Mutating a minibinder against a CO dehydrogenase/acetyl-CoA synthase delta subunit protein

Target sequence: MLRANIYTNPQEPIQVTPGIYELNDPGPEDPFLVTTNFSITYFSVANEIESMGIPAWLLVTDSEGMSVLTAWAAGKFDAEIIAKDAKRFGAPDKVTRKRIILPGHTAVLSGELEEELPDWEVKVGPKEAVDLSAYIKNVL

Starting binder sequence: SEMEELVKALAKEFEAWIDREGDEEAKRELEREVKKIIKRNENSDRDPREVLIEAEPIFMKILDRVRERLRERNN

The target was a CO dehydrogenase/acetyl-CoA synthase delta subunit TIM barrel domain-containing protein from the Terrabacteria group, possibly just one domain of it. All structures and effects described here came from computational prediction, and none was measured.

The 75-residue binder met the site with helices 1 and 3. From helix 1, Glu13 hydrogen-bonded to target Thr41, Phe14 lay against target Phe38, and Trp17 covered target Tyr7, Ile40 and Phe43. Helix 3 set Arg49, Leu52 and Ile53 on the target helix around Ala73, while Glu56 hydrogen-bonded to target Ser67 and Thr70. Farther along, Met60 and Leu63 added hydrophobic packing, and Arg67 and Arg71 reached the target's N-terminal loop. Each mutant was built on the template, meaning the best design up to that point.

1. Versus the starting template, E21Y+I53F was predicted to bind far worse. Binder Glu21, on helix 1, had made no lasting contact, whereas Ile53 had rested on target Ala73 and Ala74. Alanines let helices approach closely, so a phenyl ring may not have fitted, but the mutant could not be placed reliably and either mutation could have been responsible.

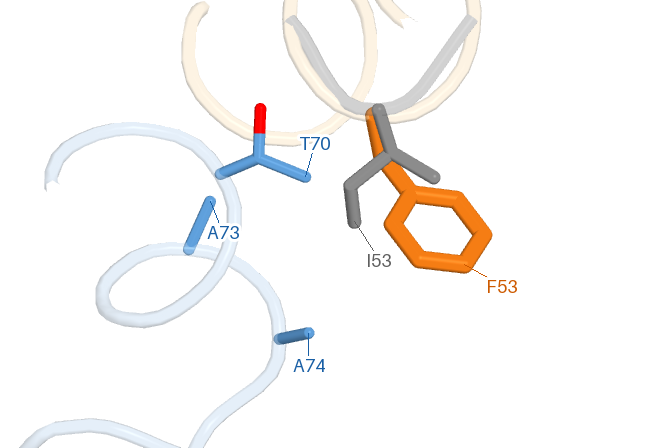
I53F beside target Thr70, Ala73 and Ala74, with the old side chain gray, the new one orange and target residues blue. Each close-up shows one of several predicted models, with close polar atoms joined by dashes; the text follows the consensus of the predictions, so the two can differ.

2. The complex with the W17F+R49K mutant was modelled as tighter than the template's. Binder Phe17 kept target Tyr7 and Ile40 but gave up Phe43, and Lys49 lay on target Trp72 and Ala73 as the arginine had. Binder Arg67 also picked up target Ile14. Smaller side chains of similar chemistry may have let the helices settle better, and both were carried forward.

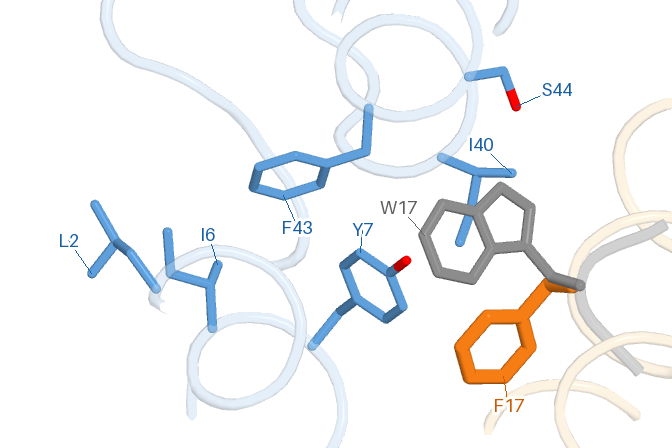
W17F among target Ile6, Tyr7, Ile40 and Phe43.

3. With L10Y+E68K in place, predicted binding was far weaker than for the template. Binder Leu10, on helix 1, had only grazed target Ser67, Leu69 and Thr70, and Glu68, on helix 3, had brushed target Pro10. No dependable complex emerged, and such light contacts did not explain so large a loss.

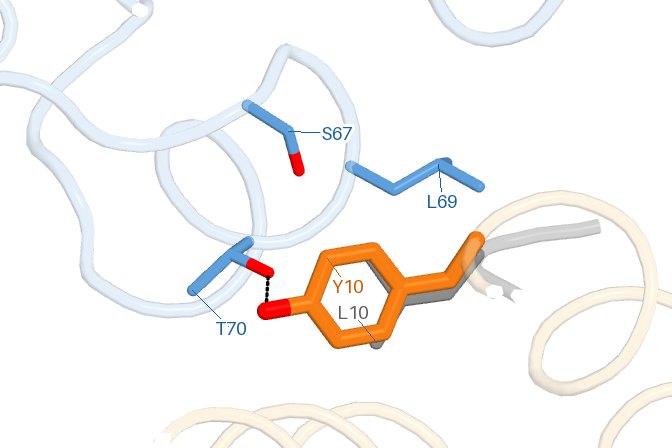
L10Y near target Ser67, Leu69 and Thr70.

4. Binding after K49W+R71M was computed to be much worse than the template's. At opposite ends of helix 3, Lys49 had leaned on target Trp72 and Ala73, and Arg71 on target Pro10. The mutant's position was uncertain. A rigid indole may have fitted poorly where a flexible chain had lain, although two positive charges also disappeared.

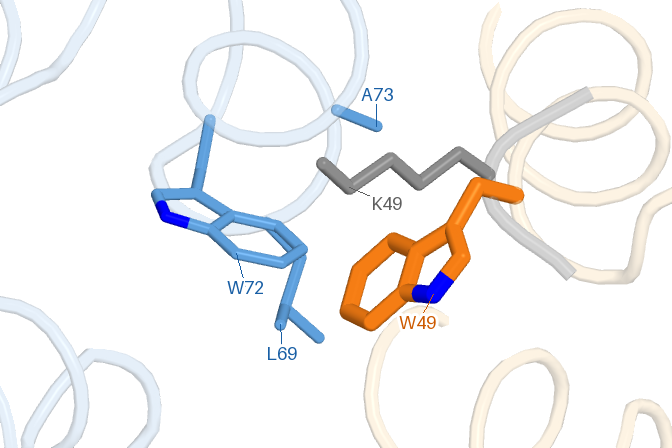
K49W next to target Leu69, Trp72 and Ala73.

5. Against the template, A9K+R67K was expected to bind far worse. Binder Arg67 had hydrogen-bonded to the backbone of target Asn9 and Glu12 and packed against Tyr7, Pro10 and Ile14. Lysine, lacking the branched guanidinium group, merely skimmed Ile14. On helix 1, Lys9 pressed on target His105, which alanine had hardly reached, but brought its positive charge near target Lys127. Binder Phe17 also lost target Tyr7. Both mutations plausibly hurt.

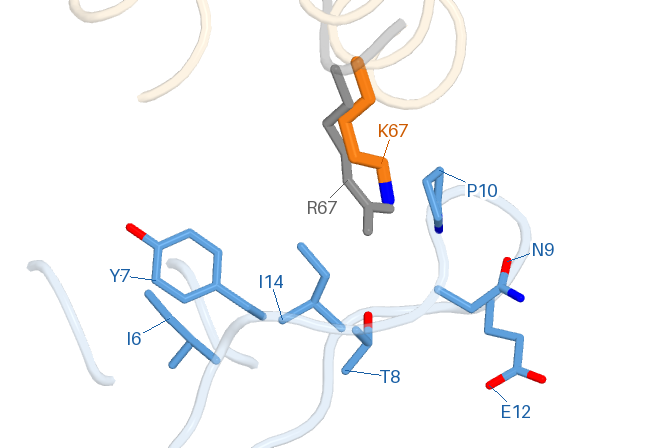
R67K with target Tyr7, Asn9, Pro10, Glu12 and Ile14.

6. The F17I+L70F mutant formed a looser predicted complex than the template. Binder Ile17 still touched target Tyr7 and Ile40, and Phe70, late in helix 3, covered target Thr8 and Pro10 where leucine had just brushed Thr8. Binder Arg67, however, lost target Ile14. Position 17 may have preferred an aromatic ring, or the bulk at 70 may have disturbed the fit against the loop.

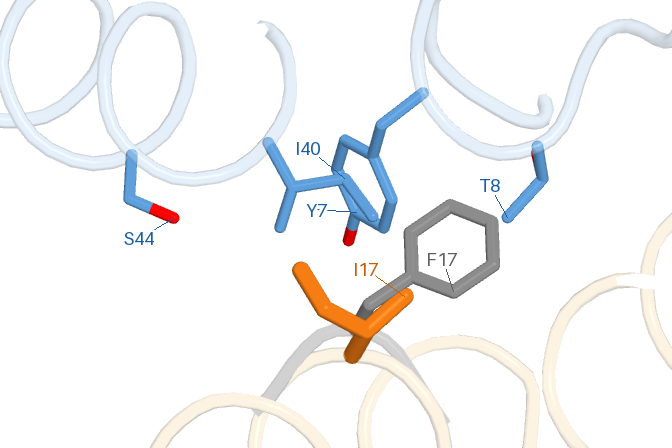
F17I alongside target Tyr7, Thr8, Ile40 and Ser44.

7. With K49V+E68L in place, modelled binding was much weaker than for the template, and no trustworthy arrangement was found. Valine is short and a poor helix former, so it may have failed to replace binder Lys49 against target Trp72 and Ala73. Binder Glu68 had scarcely met target Pro10, but its replacement could not be excluded as a cause.

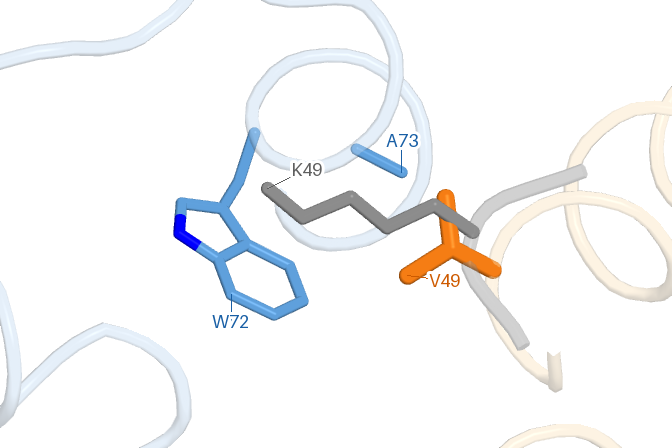
K49V facing target Trp72 and Ala73.

8. After L52F+E56Y, predicted binding fell far below the template's. Binder Leu52 had sat on target Leu69 and Ala73, and Glu56 had hydrogen-bonded to the backbone and side chain of target Ser67 and to Thr70. The mutant had no well-defined binding mode. Two aromatic rings a helical turn apart probably crowded this patch and disrupted its polar contacts.

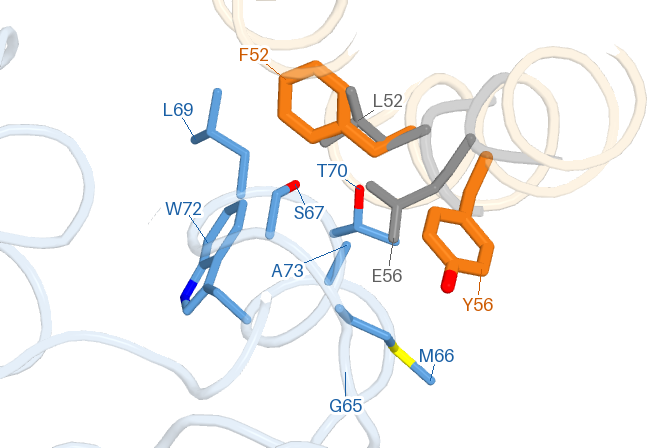
E56Y and L52F opposite target Ser67, Leu69, Thr70 and Ala73.

9. Compared with the template, F14V+R20K was computed to bind far worse. On helix 1, Phe14 had packed against target Phe38, while Arg20 had only glanced off target Tyr7 and Asn47. Loss of the aromatic pairing seemed the likelier cause, though there was no reliable structure to check and the mutations were not separated.

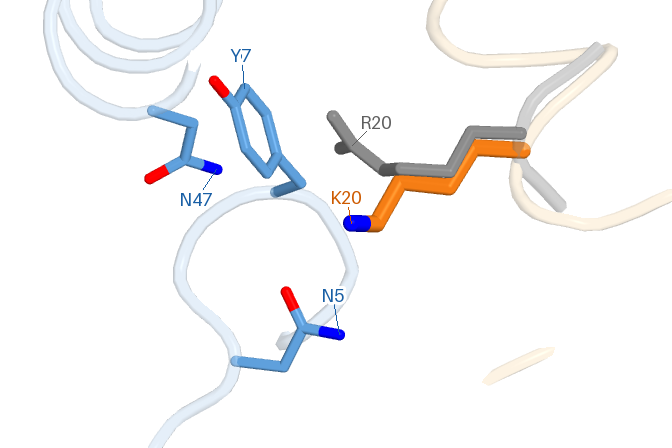
R20K near target Asn5, Tyr7 and Asn47.

10. The complex with the K12R+E21Q mutant was predicted to be tighter than the template's. On helix 1, Arg12 preserved lysine's salt bridge to target Glu128. Gln21 hydrogen-bonded to the backbone of target Tyr7 where glutamate had found no steady partner, perhaps because an amide can donate a hydrogen bond. Binder Glu13 and Leu70 also gained packing on target Ile40 and Pro10, respectively. This mutant became the template.

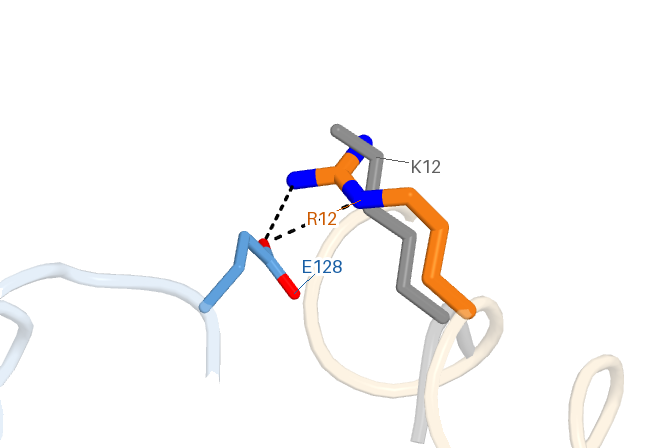
K12R beside target Glu128.

11. With R12K+L63F in place, expected binding was far weaker than for the template. The restored binder Lys12 now hardly reached target Glu128. Binder Phe63 lay on target Ile40 as leucine had, but binder Glu13 lost both Ile40 and its hydrogen bond to the target Thr41 backbone. Since lysine had formed the salt bridge in an earlier template, the larger ring may have pushed helix 1 away.

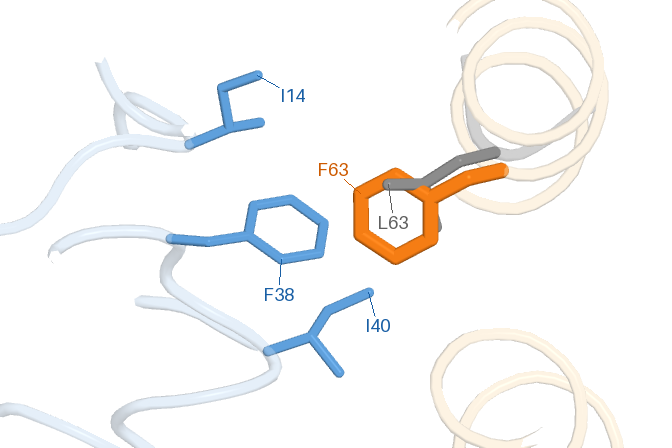
L63F among target Ile14, Phe38 and Ile40.

12. Binding after L52G+R67K was modelled as much worse than the template's, with no convincing placement. Glycine removed the binder side chain that had covered target Leu69 and Ala73, and may have loosened helix 3. Lysine again replaced binder Arg67, which in this template had hydrogen-bonded to the backbone of target Pro10 and Glu12. Either loss might have sufficed.

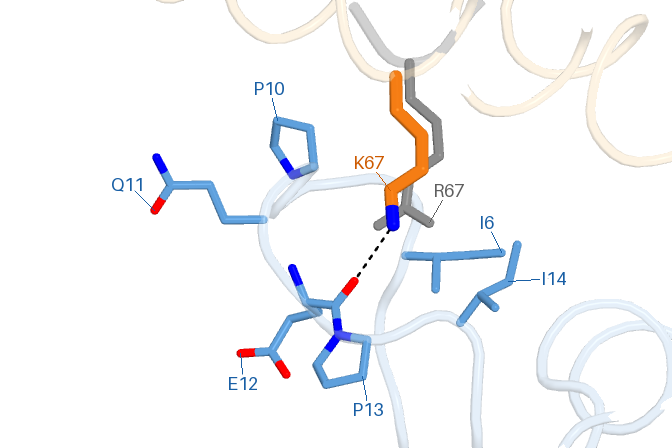
R67K alongside target Pro10, Gln11, Glu12 and Ile14.

13. Versus the template, A16R+L70V was predicted to bind better. Ala16, on helix 1, had had no regular partner, but arginine reached target Glu128 for a salt bridge and lay against Val130. Binder Val70 kept leucine's contact with target Pro10, which binder Gln21 now touched too. A second arginine at Glu128 was the most obvious explanation, although it was not tested alone. Both mutations entered the template.

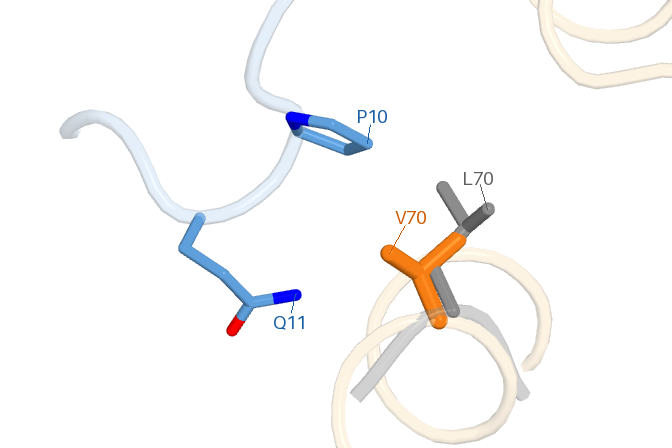
L70V next to target Pro10 and Gln11.

14. The Q21E+I53L mutant was computed to hold the target less tightly than the template did. Back as glutamate, binder residue 21 lost the target Tyr7 backbone and Pro10, while Leu53 retained target Ala73 and Ala74. Binder Glu13, Phe17 and Arg20 shed packing as Leu10 and Leu52 gained some. This fitted a role for the amide at 21, though leucine's different shape could also have shifted the binder.

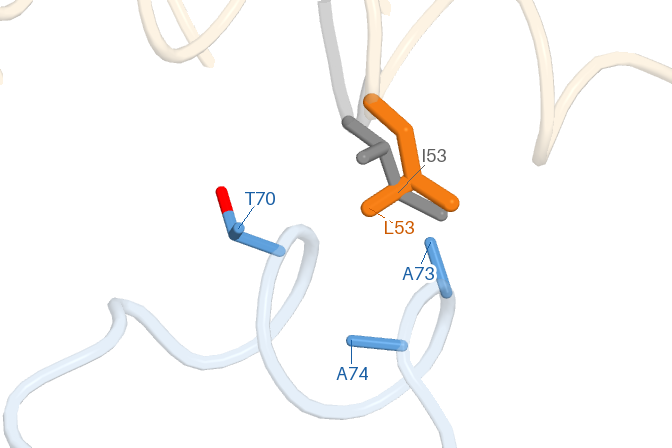
I53L facing target Thr70, Ala73 and Ala74.

15. With E56S+R71L in place, predicted binding was about the same as for the template, which was retained. Binder Ser56 still hydrogen-bonded to target Thr70 but no longer to Ser67, and Leu71 only grazed target Gln11, where arginine had packed. Binder Met60 lost target Ile14. New packing by binder Leu10, Phe17 and Leu52, on target Leu69, Pro10 and Trp72 respectively, may have compensated.

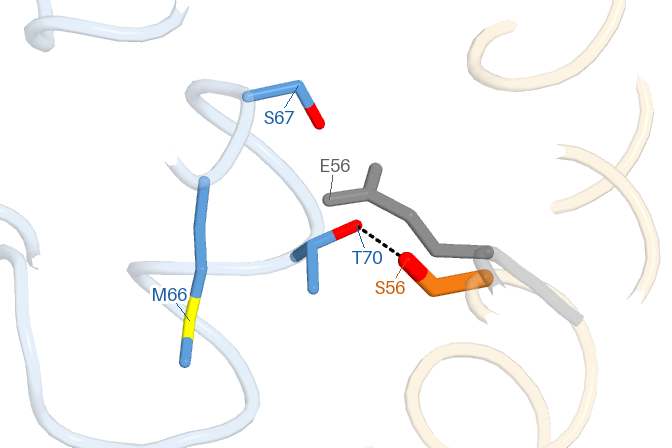
E56S with target Met66, Ser67 and Thr70.

16. Binding after R20Q+R67T was expected to be worse than the template's. Binder Arg20 had by now been resting on target Tyr7, and Arg67 had gripped the target loop from Pro10 to Ile14. Neither shorter replacement held a contact. Binder Phe17 also lost target Ile6, and Gln21 let go entirely, although Arg71 gained target Pro10. One or both of the replaced arginines probably helped steady this loop for their neighbors.

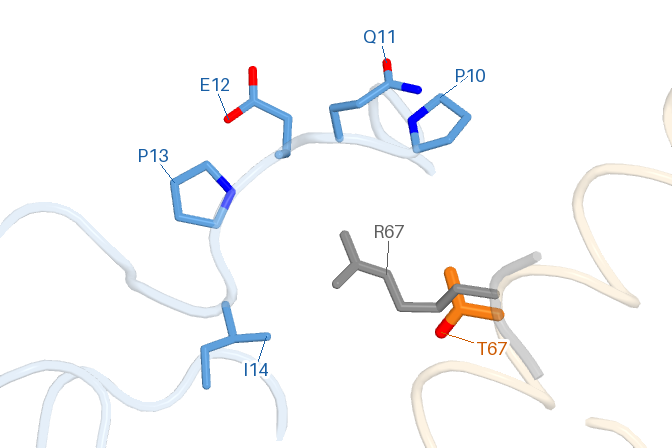
R67T near target Pro10, Gln11, Glu12 and Ile14.

17. Relative to the template, R20W+K49Y was modelled to bind far worse. Both binder positions kept their partners, Trp20 on target Tyr7 and Tyr49 on target Trp72 and Ala73, and binder Leu6 gained target Leu69. Yet binder Glu13 lost its packing on target Ile40 and Thr41 and its bond to the Thr41 backbone. Bulky rings at the edges may have tilted the binder off the center of the site.

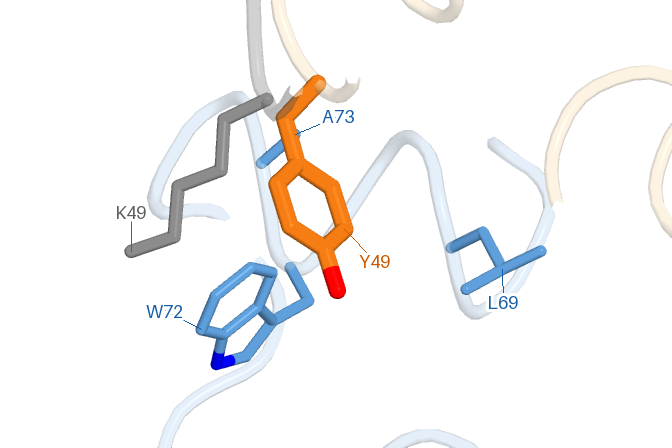
K49Y beside target Leu69, Trp72 and Ala73.

18. The L10Y+L52F complex was predicted to be much looser than the template's, and its geometry was unresolved. Binder Leu10 had skirted target Ser67, Leu69 and Thr70, and Leu52 had covered target Leu69 and Ala73. Each mutation had already appeared in a heavy loss with another partner, suggesting little room for rings around Leu69.

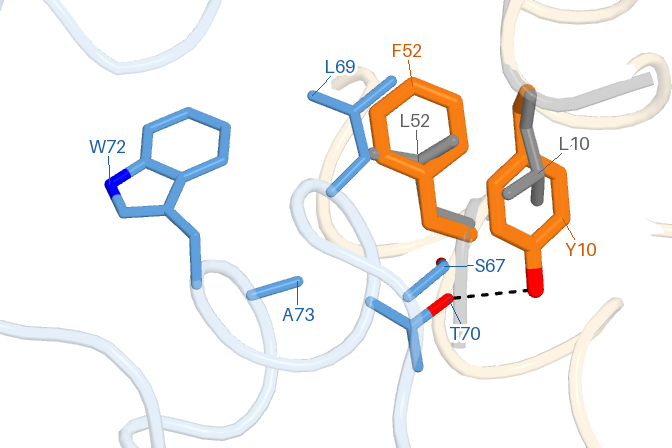
L52F and L10Y around target Ser67, Leu69, Thr70 and Ala73.

The best design was mutant 13, carrying K12R+A16R+W17F+E21Q+R49K+L70V relative to the start. It was predicted to bind far better than the starting binder, and its interface was modelled with confidence.

Final binder sequence: SEMEELVKALAREFERFIDRQGDEEAKRELEREVKKIIKRNENSDRDPKEVLIEAEPIFMKILDRVRERVRERNN

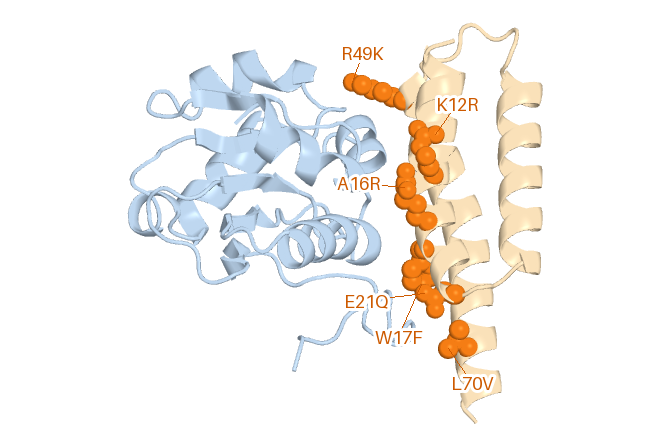
The whole final complex, with the target pale blue, the binder pale orange and side chains that differ from the start as orange spheres.

Because mutations came in pairs, preferences at single positions remained inferences. At the center, the predictions favored phenylalanines at binder positions 14 and 17, with Met60 and Leu63, over the hydrophobic surface of target Ile6, Tyr7, Ile14, Phe38 and Ile40. Beside them, binder Glu13 held target Thr41. The target's N-terminal loop favored side chains able to hydrogen-bond to its backbone, binder Gln21 and Arg67, supported by packing from Arg20 and Val70. Target Glu128 was best served by arginines at binder positions 12 and 16.

Against the target helix around Ala73, the predictions favored a flexible Lys49 and aliphatic Leu52 and Ile53 on the binder, plus a hydrogen-bond partner for target Thr70 at position 56, where serine was tolerated alongside leucine at 71. They argued against replacing binder Arg67, even with lysine, against shrinking Phe14 or Leu52, and against aromatic rings at binder positions 10, 49, 52, 53, 56 and 63.